# Reading a nanobody interface on NusA, mutation by mutation

The target is the probable transcription termination protein NusA from Methanomicrobiales, possibly a single domain of it: MERTIGFKERRYIEELRILTRATALDCIIDERFERVVYVIRQGDMGLAIGKKGENIRRLQNVLGKKVEMVEYADDIRQFISNMFKPAEVTGIEDAEKAGTVNIVVRQKGDLGVAIGKGGATIEKARLLLRRYHGLEIVDVRQEEKPVGQQ

The binder is a nanobody, numbered sequentially like the target, and it starts as: QVQLQESGGGLVQAGGSLRVSCAASGRTISNYVVAWFRQAPGKEREFLAAMTPEGLKLYGDSVRGRFTISRDYAKNSVDLQLDGLRPEDTAVYYCAAKRPGGGNVLNLNYDYWGQGTQVTVSS

Here is the predicted structure of the unmutated complex.
Amino acid sequence: MERTIGFKERRYIEELRILTRATALDCIIDERFERVVYVIRQGDMGLAIGKKGENIRRLQNVLGKKVEMVEYADDIRQFISNMFKPAEVTGIEDAEKAGTVNIVVRQKGDLGVAIGKGGATIEKARLLLRRYHGLEIVDVRQEEKPVGQQ
Amino acid sequence: QVQLQESGGGLVQAGGSLRVSCAASGRTISNYVVAWFRQAPGKEREFLAAMTPEGLKLYGDSVRGRFTISRDYAKNSVDLQLDGLRPEDTAVYYCAAKRPGGGNVLNLNYDYWGQGTQVTVSS
């Protein structure tokens, strides 16, 4: 699978580099949620966000759009976990159709966080997982406790 | 660089079982995304199952519930248990591996391939 980065997205990546000194590997303009989603090189999240969020706020002002940042990881499980922070992802399961997965979170409270307002968080994760691995997220569910341990 | 060798193929009657194994040399296979594919004469190579280093297992539609992918750390292998075999499962079974990080898990864009092992299912 090849990922392409358009001219406008490349300009946004350069703007992030200039403002923060962090490196973004990718940039997606998500018109549905009126945001720009950056995929940040592993280790650069602190630079990208800045002390007390100063860099990300400045970047949002310059771009005139909401900015979200997800740290890249080669490890698919870690990358998915980064997409859903602060929800605690404990597992990824093969769903019933080829190329589909379910996301498992630890606590009931994590379900709402993983979905996000208006589905913003789960749709961000769907966009990234589809783009990076060709996988589709079907559902998010809470980790089940083994029967007989109550 | 990893080198892959499939084994465990053979002739089996319908309804039977086989276990095919993908052994790696040169590197620890547990650090790779490993997939099994098959190809019957005159057909395209078909995705069967994959396993990521973290233990995520993915299955193709035609084999879900019948085939099981697993890892054997002692043998440095990723195995595919083939249960409920049917004549249409007759094919050459291929193991493939790639480094984690990007790329569609289900397509044929893998970096390393074994030579294949023949599975033949008689009626």
């Amino acid at each position: 699978m090849e990922r392409t980065i358009g001219f406008k997205e490349r300009r946004y990546i350069e703007e992030l580099r200039i403002l923060t000194r962090a490196t973004a590997l990718d940039c997606i303009i998500d018109e549905r949620f009126e945001r720009v989603v950056y995929v940040i090189r592993q280790g650069d999240m602190g630079l990208a966000i800045g002390k007390k969020g100063e860099n990300i706020r400045r970047l949002q002002n310059v771009l005139g759009k909401k900015v979200e940042m997800v740290e890249y990881a080669d490890d698919i499980r870690q990358f998915i976990s980064n997409m859903f922070k602060p929800a605690e992802v404990t597992g990824i399961e093969d769903a019933e159709k080829a190329g589909t997965v379910n996301i498992v979170v630890r606590q009931k409270g994590d379900l709402g966080v993983a979905i996000g307002k208006g589905g913003a968080t789960i749709e961000k994760a769907r966009l990234l997982l589809r783009r990076y691995h060709g996988l589709e997220i079907v559902d998010v569910r809470q980790e089940e406790k083994p029967v007989g341990q109550q | 660089q990893v080198q892959l060798q499939e084994s465990g193929g053979g002739l089996v009657q319908a309804g039977g079982s086989l276990r095919v194994s993908c052994a790696a040399s040169g590197r620890t296979i547990s650090n790779y995304v490993v997939a099994w594919f098959r190809q019957a004469p005159g057909k395209e190579r078909e995705f069967l199952a994959a396993m990521t280093p973290e233990g995520l297992k993915l299955y193709g539609d035609s084999v879900r519930g019948r085939f099981t992918i697993s890892r054997d750390y002692a043998k440095n292998s990723v195995d595919l248990q083939l249960d409920g075999l049917r004549p249409e499962d007759t094919a050459v079974y291929y193991c493939a591996a790639k480094r984690p990080g990007g790329g569609n898990v289900l397509n044929l864009n893998y970096d390393y391939w074994g030579q294949g092992t023949q599975v033949t299912v008689s009626s």

Every structure and every outcome described here was computed, not measured in a laboratory.

## K to Y at position 57 with L to N at position 58

What happens when two neighbours in the binder's CDR2 change together, K to Y at position 57 and L to N at position 58?

The variant is expected to be a much weaker binder, so the starting design remains the parent. In the parent, L58 packs against the target's D94 and L135, while K57 only grazes D94. With both mutations, the model no longer settles on a reliable placement. Asparagine is polar and probably a poor substitute for leucine beside L135, but the two changes came together, so neither can be blamed alone.

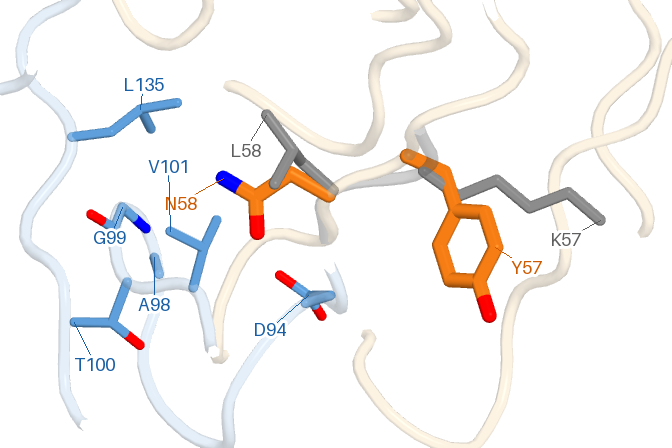
K57Y and L58N laid onto the earlier design's pose, with the old side chains gray, the new ones orange and the target's residues, including D94 and L135, blue. Each close-up shows one of several predicted models, with close polar atoms joined by dashes; the discussion ignores those that don't recur across predictions.

## E to Q at position 54 with L to G at position 108

Next, E becomes Q at position 54 in CDR2 while L becomes G at position 108 in CDR3. Does the pair help or hurt?

The modelled interaction gets stronger, and both mutations carry forward into a new parent. E54 packs on the target's I76 and R77 but sits near D75, which is also negative. Q54 packs on D75 and R77, and its backbone hydrogen-bonds to R77. Losing the like charge may help, though position 108 changed too, and it has no steady target contact before or after. The gain therefore cannot be assigned to either mutation.

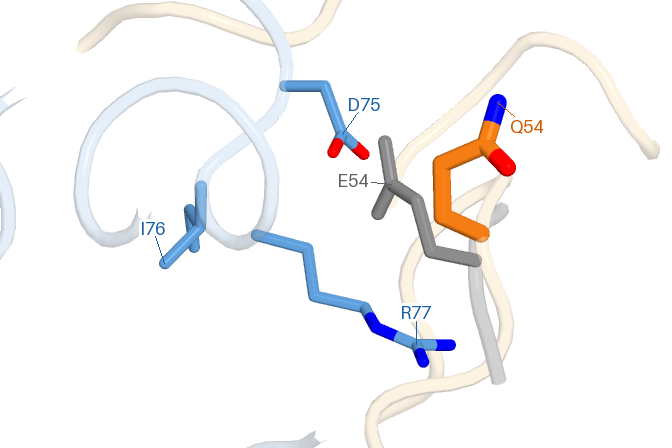
E54Q in close-up, with target residues D75, I76 and R77.

## L to F at position 56

Position 56, also in CDR2, holds a leucine against the target's I92. Would a larger, aromatic phenylalanine serve as well?

The predicted effect is strongly negative, and the parent is unchanged. L56 rests on I92, a hydrophobic residue in a target strand. With F56 the model finds no dependable binding arrangement. Both side chains are hydrophobic, so the likelier problem is size: the space that suits leucine may not admit the bulkier ring.

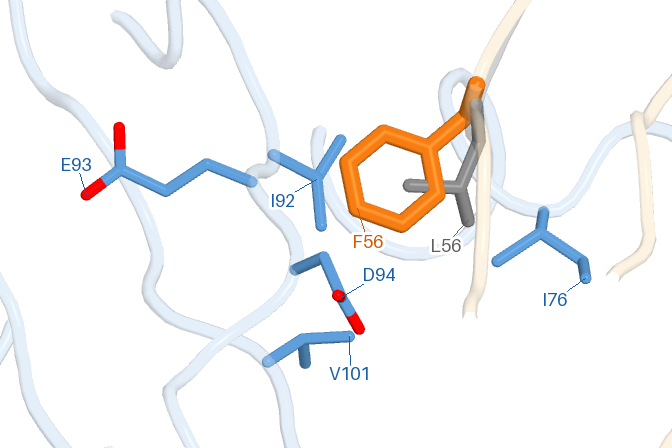
L56F laid onto the earlier design's pose, with target residues I76, I92, E93, D94 and V101.

## G to N at position 101

In CDR3, G101 has no side chain, and its backbone does the work. What if G becomes N at position 101?

This mutation is predicted to weaken binding, so the parent stays. The backbone of G101 hydrogen-bonds to the target's Y72 and pairs with the backbone of D74. N101 merely brushes both residues, and the binder's neighbouring P100 loses its packing on D74. The added side chain probably disturbs a close backbone approach.

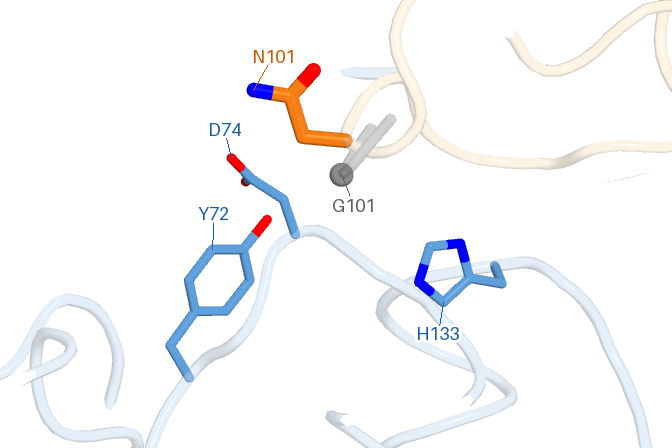
G101N in close-up, with target residues Y72, D74 and H133.

## G to F at position 103

A second CDR3 glycine, G103, lies a little further along the loop. Can it become phenylalanine?

The variant is expected to bind far more weakly, and the parent is retained. G103 pairs backbone to backbone with the target's Y132. Once F103 is in place, the model loses any trustworthy pose. Going from no side chain to a large aromatic one plausibly leaves too little room for that pairing.

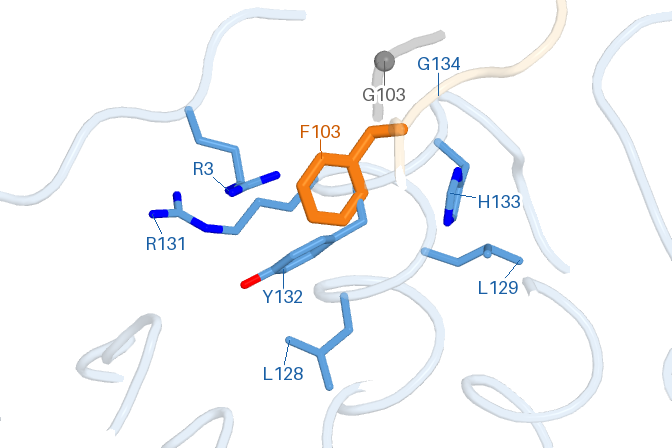
G103F laid onto the earlier design's pose, with target residues including R131, Y132 and H133.

## V to I at position 105

V105, again in CDR3, pairs through its backbone with the target's H133. Does a slightly larger hydrophobic residue, V to I at position 105, change anything?

It is predicted to strengthen binding, and I105 joins the parent. Yet the listed contact is the same before and after: a backbone-to-backbone hydrogen bond with H133. The contacts therefore do not explain the improvement. What they do show is that the extra bulk leaves this pairing intact.

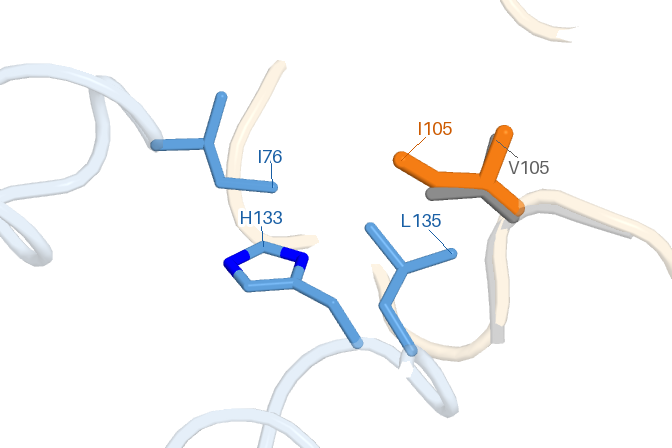
V105I in close-up, with target residues I76, H133 and L135.

## T to Y at position 52

T52 in CDR2 only skims the target's I76. What might a large aromatic residue do there, with T becoming Y at position 52?

The modelled interaction gets stronger, and this variant becomes the parent. Y52 packs on I76 and H133 and also hydrogen-bonds with H133. Elsewhere, the backbone of G101 now bonds to the target's R3 and N104 packs on G134, while R64 gives up a bond to the backbone of A95. Tyrosine's larger, partly polar ring likely makes better use of this spot than threonine could.

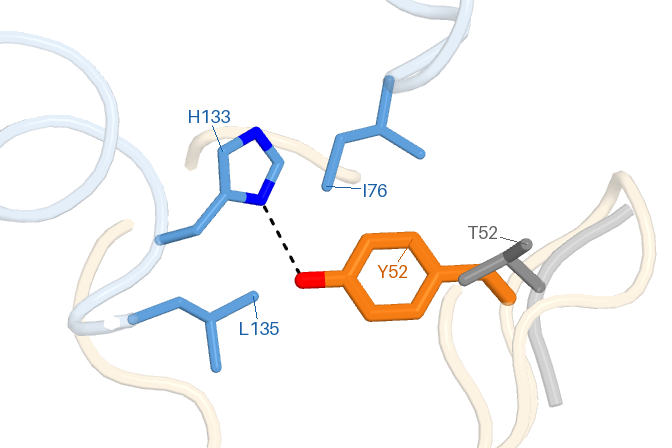
T52Y in close-up, with target residues I76, H133 and L135.

## N to S at position 107

N107 in CDR3 has no steady contact with the target. Does N to S at position 107 matter?

Hardly: predicted binding is essentially unchanged, and the parent is kept. S107 gains a hydrogen bond with the target's E2, and R64 recovers its bond to the backbone of A95. Added contacts would suggest a benefit, but none is predicted, and the contacts do not say why.

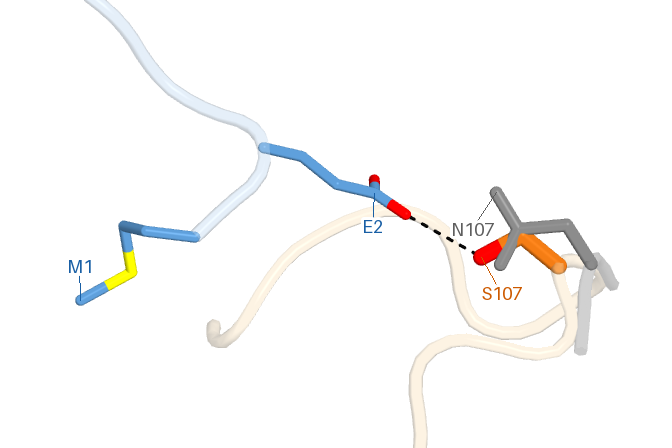
N107S in close-up, with target residues M1 and E2.

## Q to E at position 54 with K to G at position 98

Suppose the charge returns in CDR2, Q to E at position 54, while K becomes G at position 98 in CDR3. Is anything lost?

The predicted effect is close to nil, and the parent stands. Q54 packs on the target's D75 and R77; E54 keeps only the packing on R77. Position 98 has no steady contact either way. Glutamate's attraction to the positive R77 may make up for its poorer match with D75.

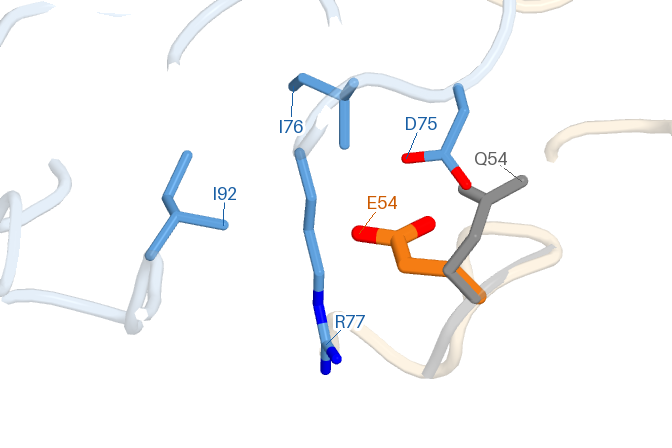
Q54E in close-up, with target residues D75, I76, R77 and I92.

## G to T at position 101

In the current parent, the backbone of G101 hydrogen-bonds to the target's R3. Is a modest side chain, G to T at position 101, acceptable?

The variant is expected to be a weaker binder, so glycine stays. T101 keeps the backbone bond to R3, so the listed contacts do not account for the loss. Crowding by the new side chain is possible, but it is not visible in them.

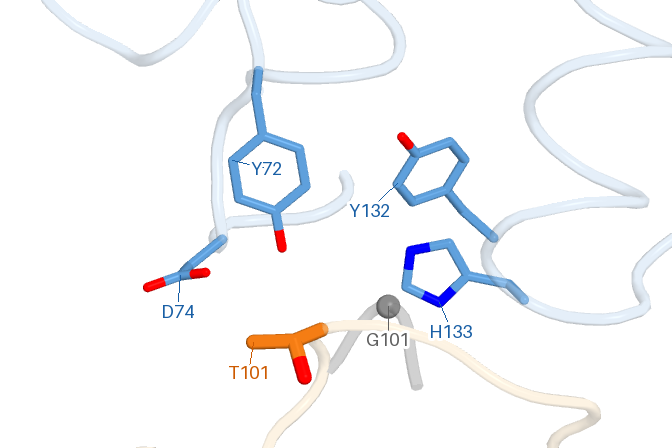
G101T in close-up, with target residues Y72, D74, Y132 and H133.

## G to R at position 101

What about a long, positively charged side chain at the same place, G to R at position 101?

Binding is again predicted to weaken, and the parent is unchanged. R101 loses the backbone bond to R3 and only touches R3, Y72 and D74 in passing. Other support goes too: R64 drops its bond to the backbone of E96, and L106 no longer packs on A98. Even with the negative D74 nearby, arginine's bulk seems to cost more than its charge returns.

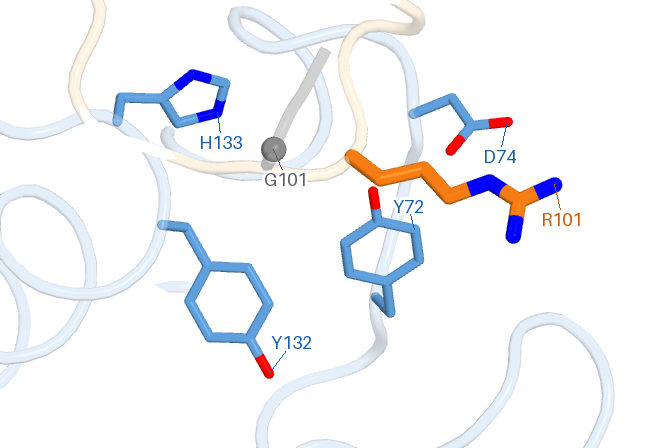
G101R in close-up, with target residues Y72, D74, Y132 and H133.

## Q to E at position 54 alone

With nothing else altered, does Q to E at position 54 shift the prediction?

It is expected to bind about as well as the parent, which is retained. E54 again sits near the like-charged D75, but it packs on I76 and R77, and its backbone hydrogen-bonds to R77. The contacts with R77 may offset the unfavourable charge.

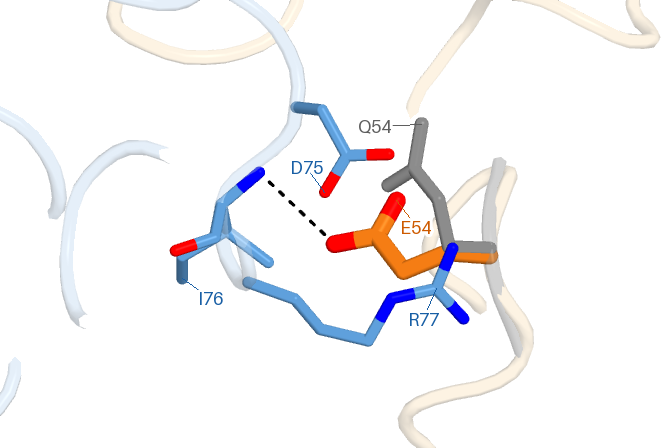
Q54E as a single mutation, with target residues D75, I76 and R77.

## Q to R at position 54 with G to T at position 101

Arginine could pair with the target's D75. Does Q to R at position 54 pay off when G also becomes T at position 101?

The predicted effect is negative, and neither mutation is kept. R54 does form a salt bridge with D75 and a backbone bond to R77, but it also brings positive charge close to R77. T101 loses the bond to R3 and makes only glancing contacts. Since threonine at 101 is also predicted to weaken binding by itself, R54 at least fails to rescue it; its own effect remains unknown.

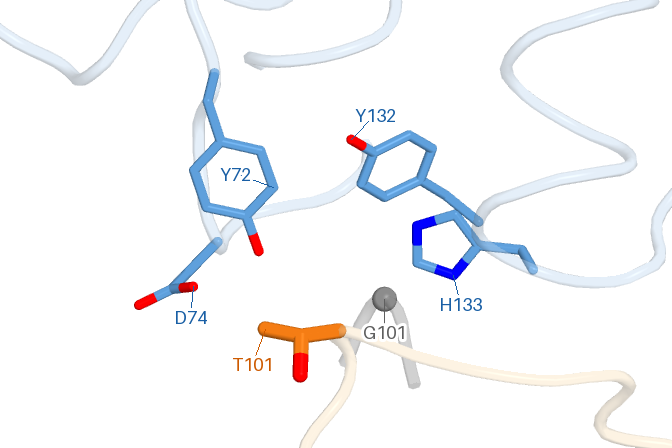
G101T in the variant that also carries Q54R, with target residues Y72, D74, Y132 and H133.

## I to H at position 105

Could a polar ring replace the hydrophobic side chain in CDR3, with I becoming H at position 105?

The modelled interaction becomes much weaker, and I105 stays in the parent. H105 packs on and hydrogen-bonds with the target's H133, but the backbone-to-backbone pairing is gone. Y52 loses both its packing and its bond with H133, and the backbone of Y59 lets go of D94. R64's regained bond to the backbone of A95 does not compensate. Histidine may be competing with Y52 for H133.

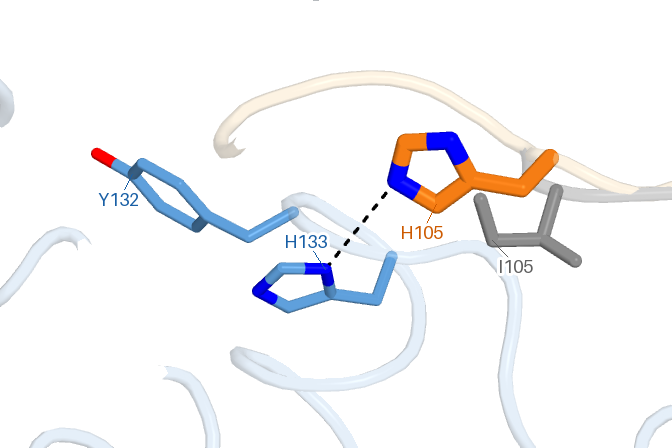
I105H in close-up, with target residues Y132 and H133.

## Y to H at position 52

Histidine is also aromatic and polar. Can it stand in for tyrosine, Y to H at position 52?

It is predicted to weaken binding severely, and the parent keeps Y52. H52 still packs on I76 but loses H133 altogether. The backbone bonds from Y59 to D94 and from G101 to R3 also vanish, while R64 gains bonds to the backbones of A95 and K97. The smaller ring probably cannot cover both I76 and H133.

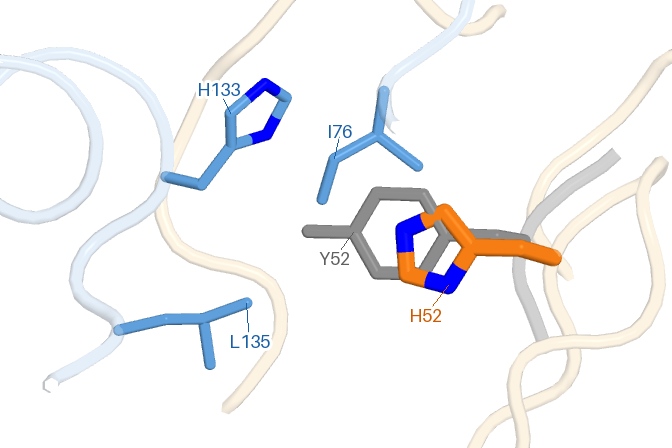
Y52H in close-up, with target residues I76, H133 and L135.

## The best design and what this target wants

The best design carries T52Y, E54Q, V105I and L108G, and is predicted to bind far more strongly than the starting nanobody: QVQLQESGGGLVQAGGSLRVSCAASGRTISNYVVAWFRQAPGKEREFLAAMYPQGLKLYGDSVRGRFTISRDYAKNSVDLQLDGLRPEDTAVYYCAAKRPGGGNILNGNYDYWGQGTQVTVSS

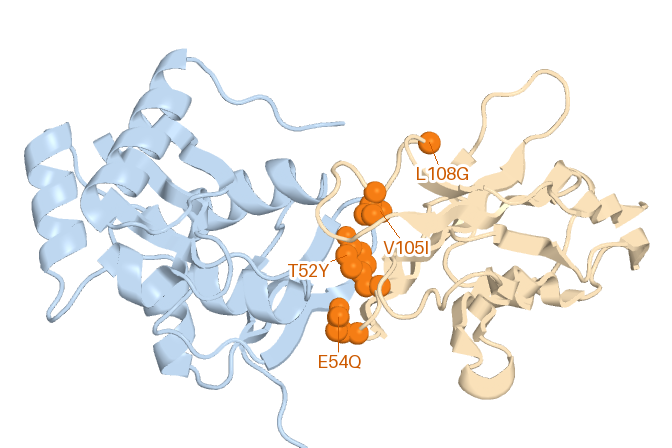
The whole final complex, with the target pale blue, the binder pale orange and the side chains that differ from the start as orange spheres.

The predictions favor a large aromatic residue that can also hydrogen-bond at position 52, where tyrosine covers I76 and H133 and neither threonine nor histidine does as well. Position 56 calls for a hydrophobic side chain no bulkier than leucine, facing I92. Leucine at 58 looks worth keeping beside D94 and L135, although its only test also changed position 57.

In CDR3, the backbone matters most. Glycine is favored at 101, where asparagine, threonine and arginine are all predicted to be worse, and at 103, where phenylalanine is. Position 105 suits a branched hydrophobic residue, isoleucine over valine, and not histidine.

Position 54 is forgiving: glutamine and glutamate come out alike in the later parent, so the earlier gain with L108G remains unassigned. R64, D61 and L106 were never varied, but their modelled contacts argue for keeping them: R64 forms a salt bridge with D94, D61 bonds to the backbone of A98, and L106 packs on A98 and G99.

Above all, avoid bulk where the binder's backbone meets the target, and do not assume that a new contact means stronger predicted binding.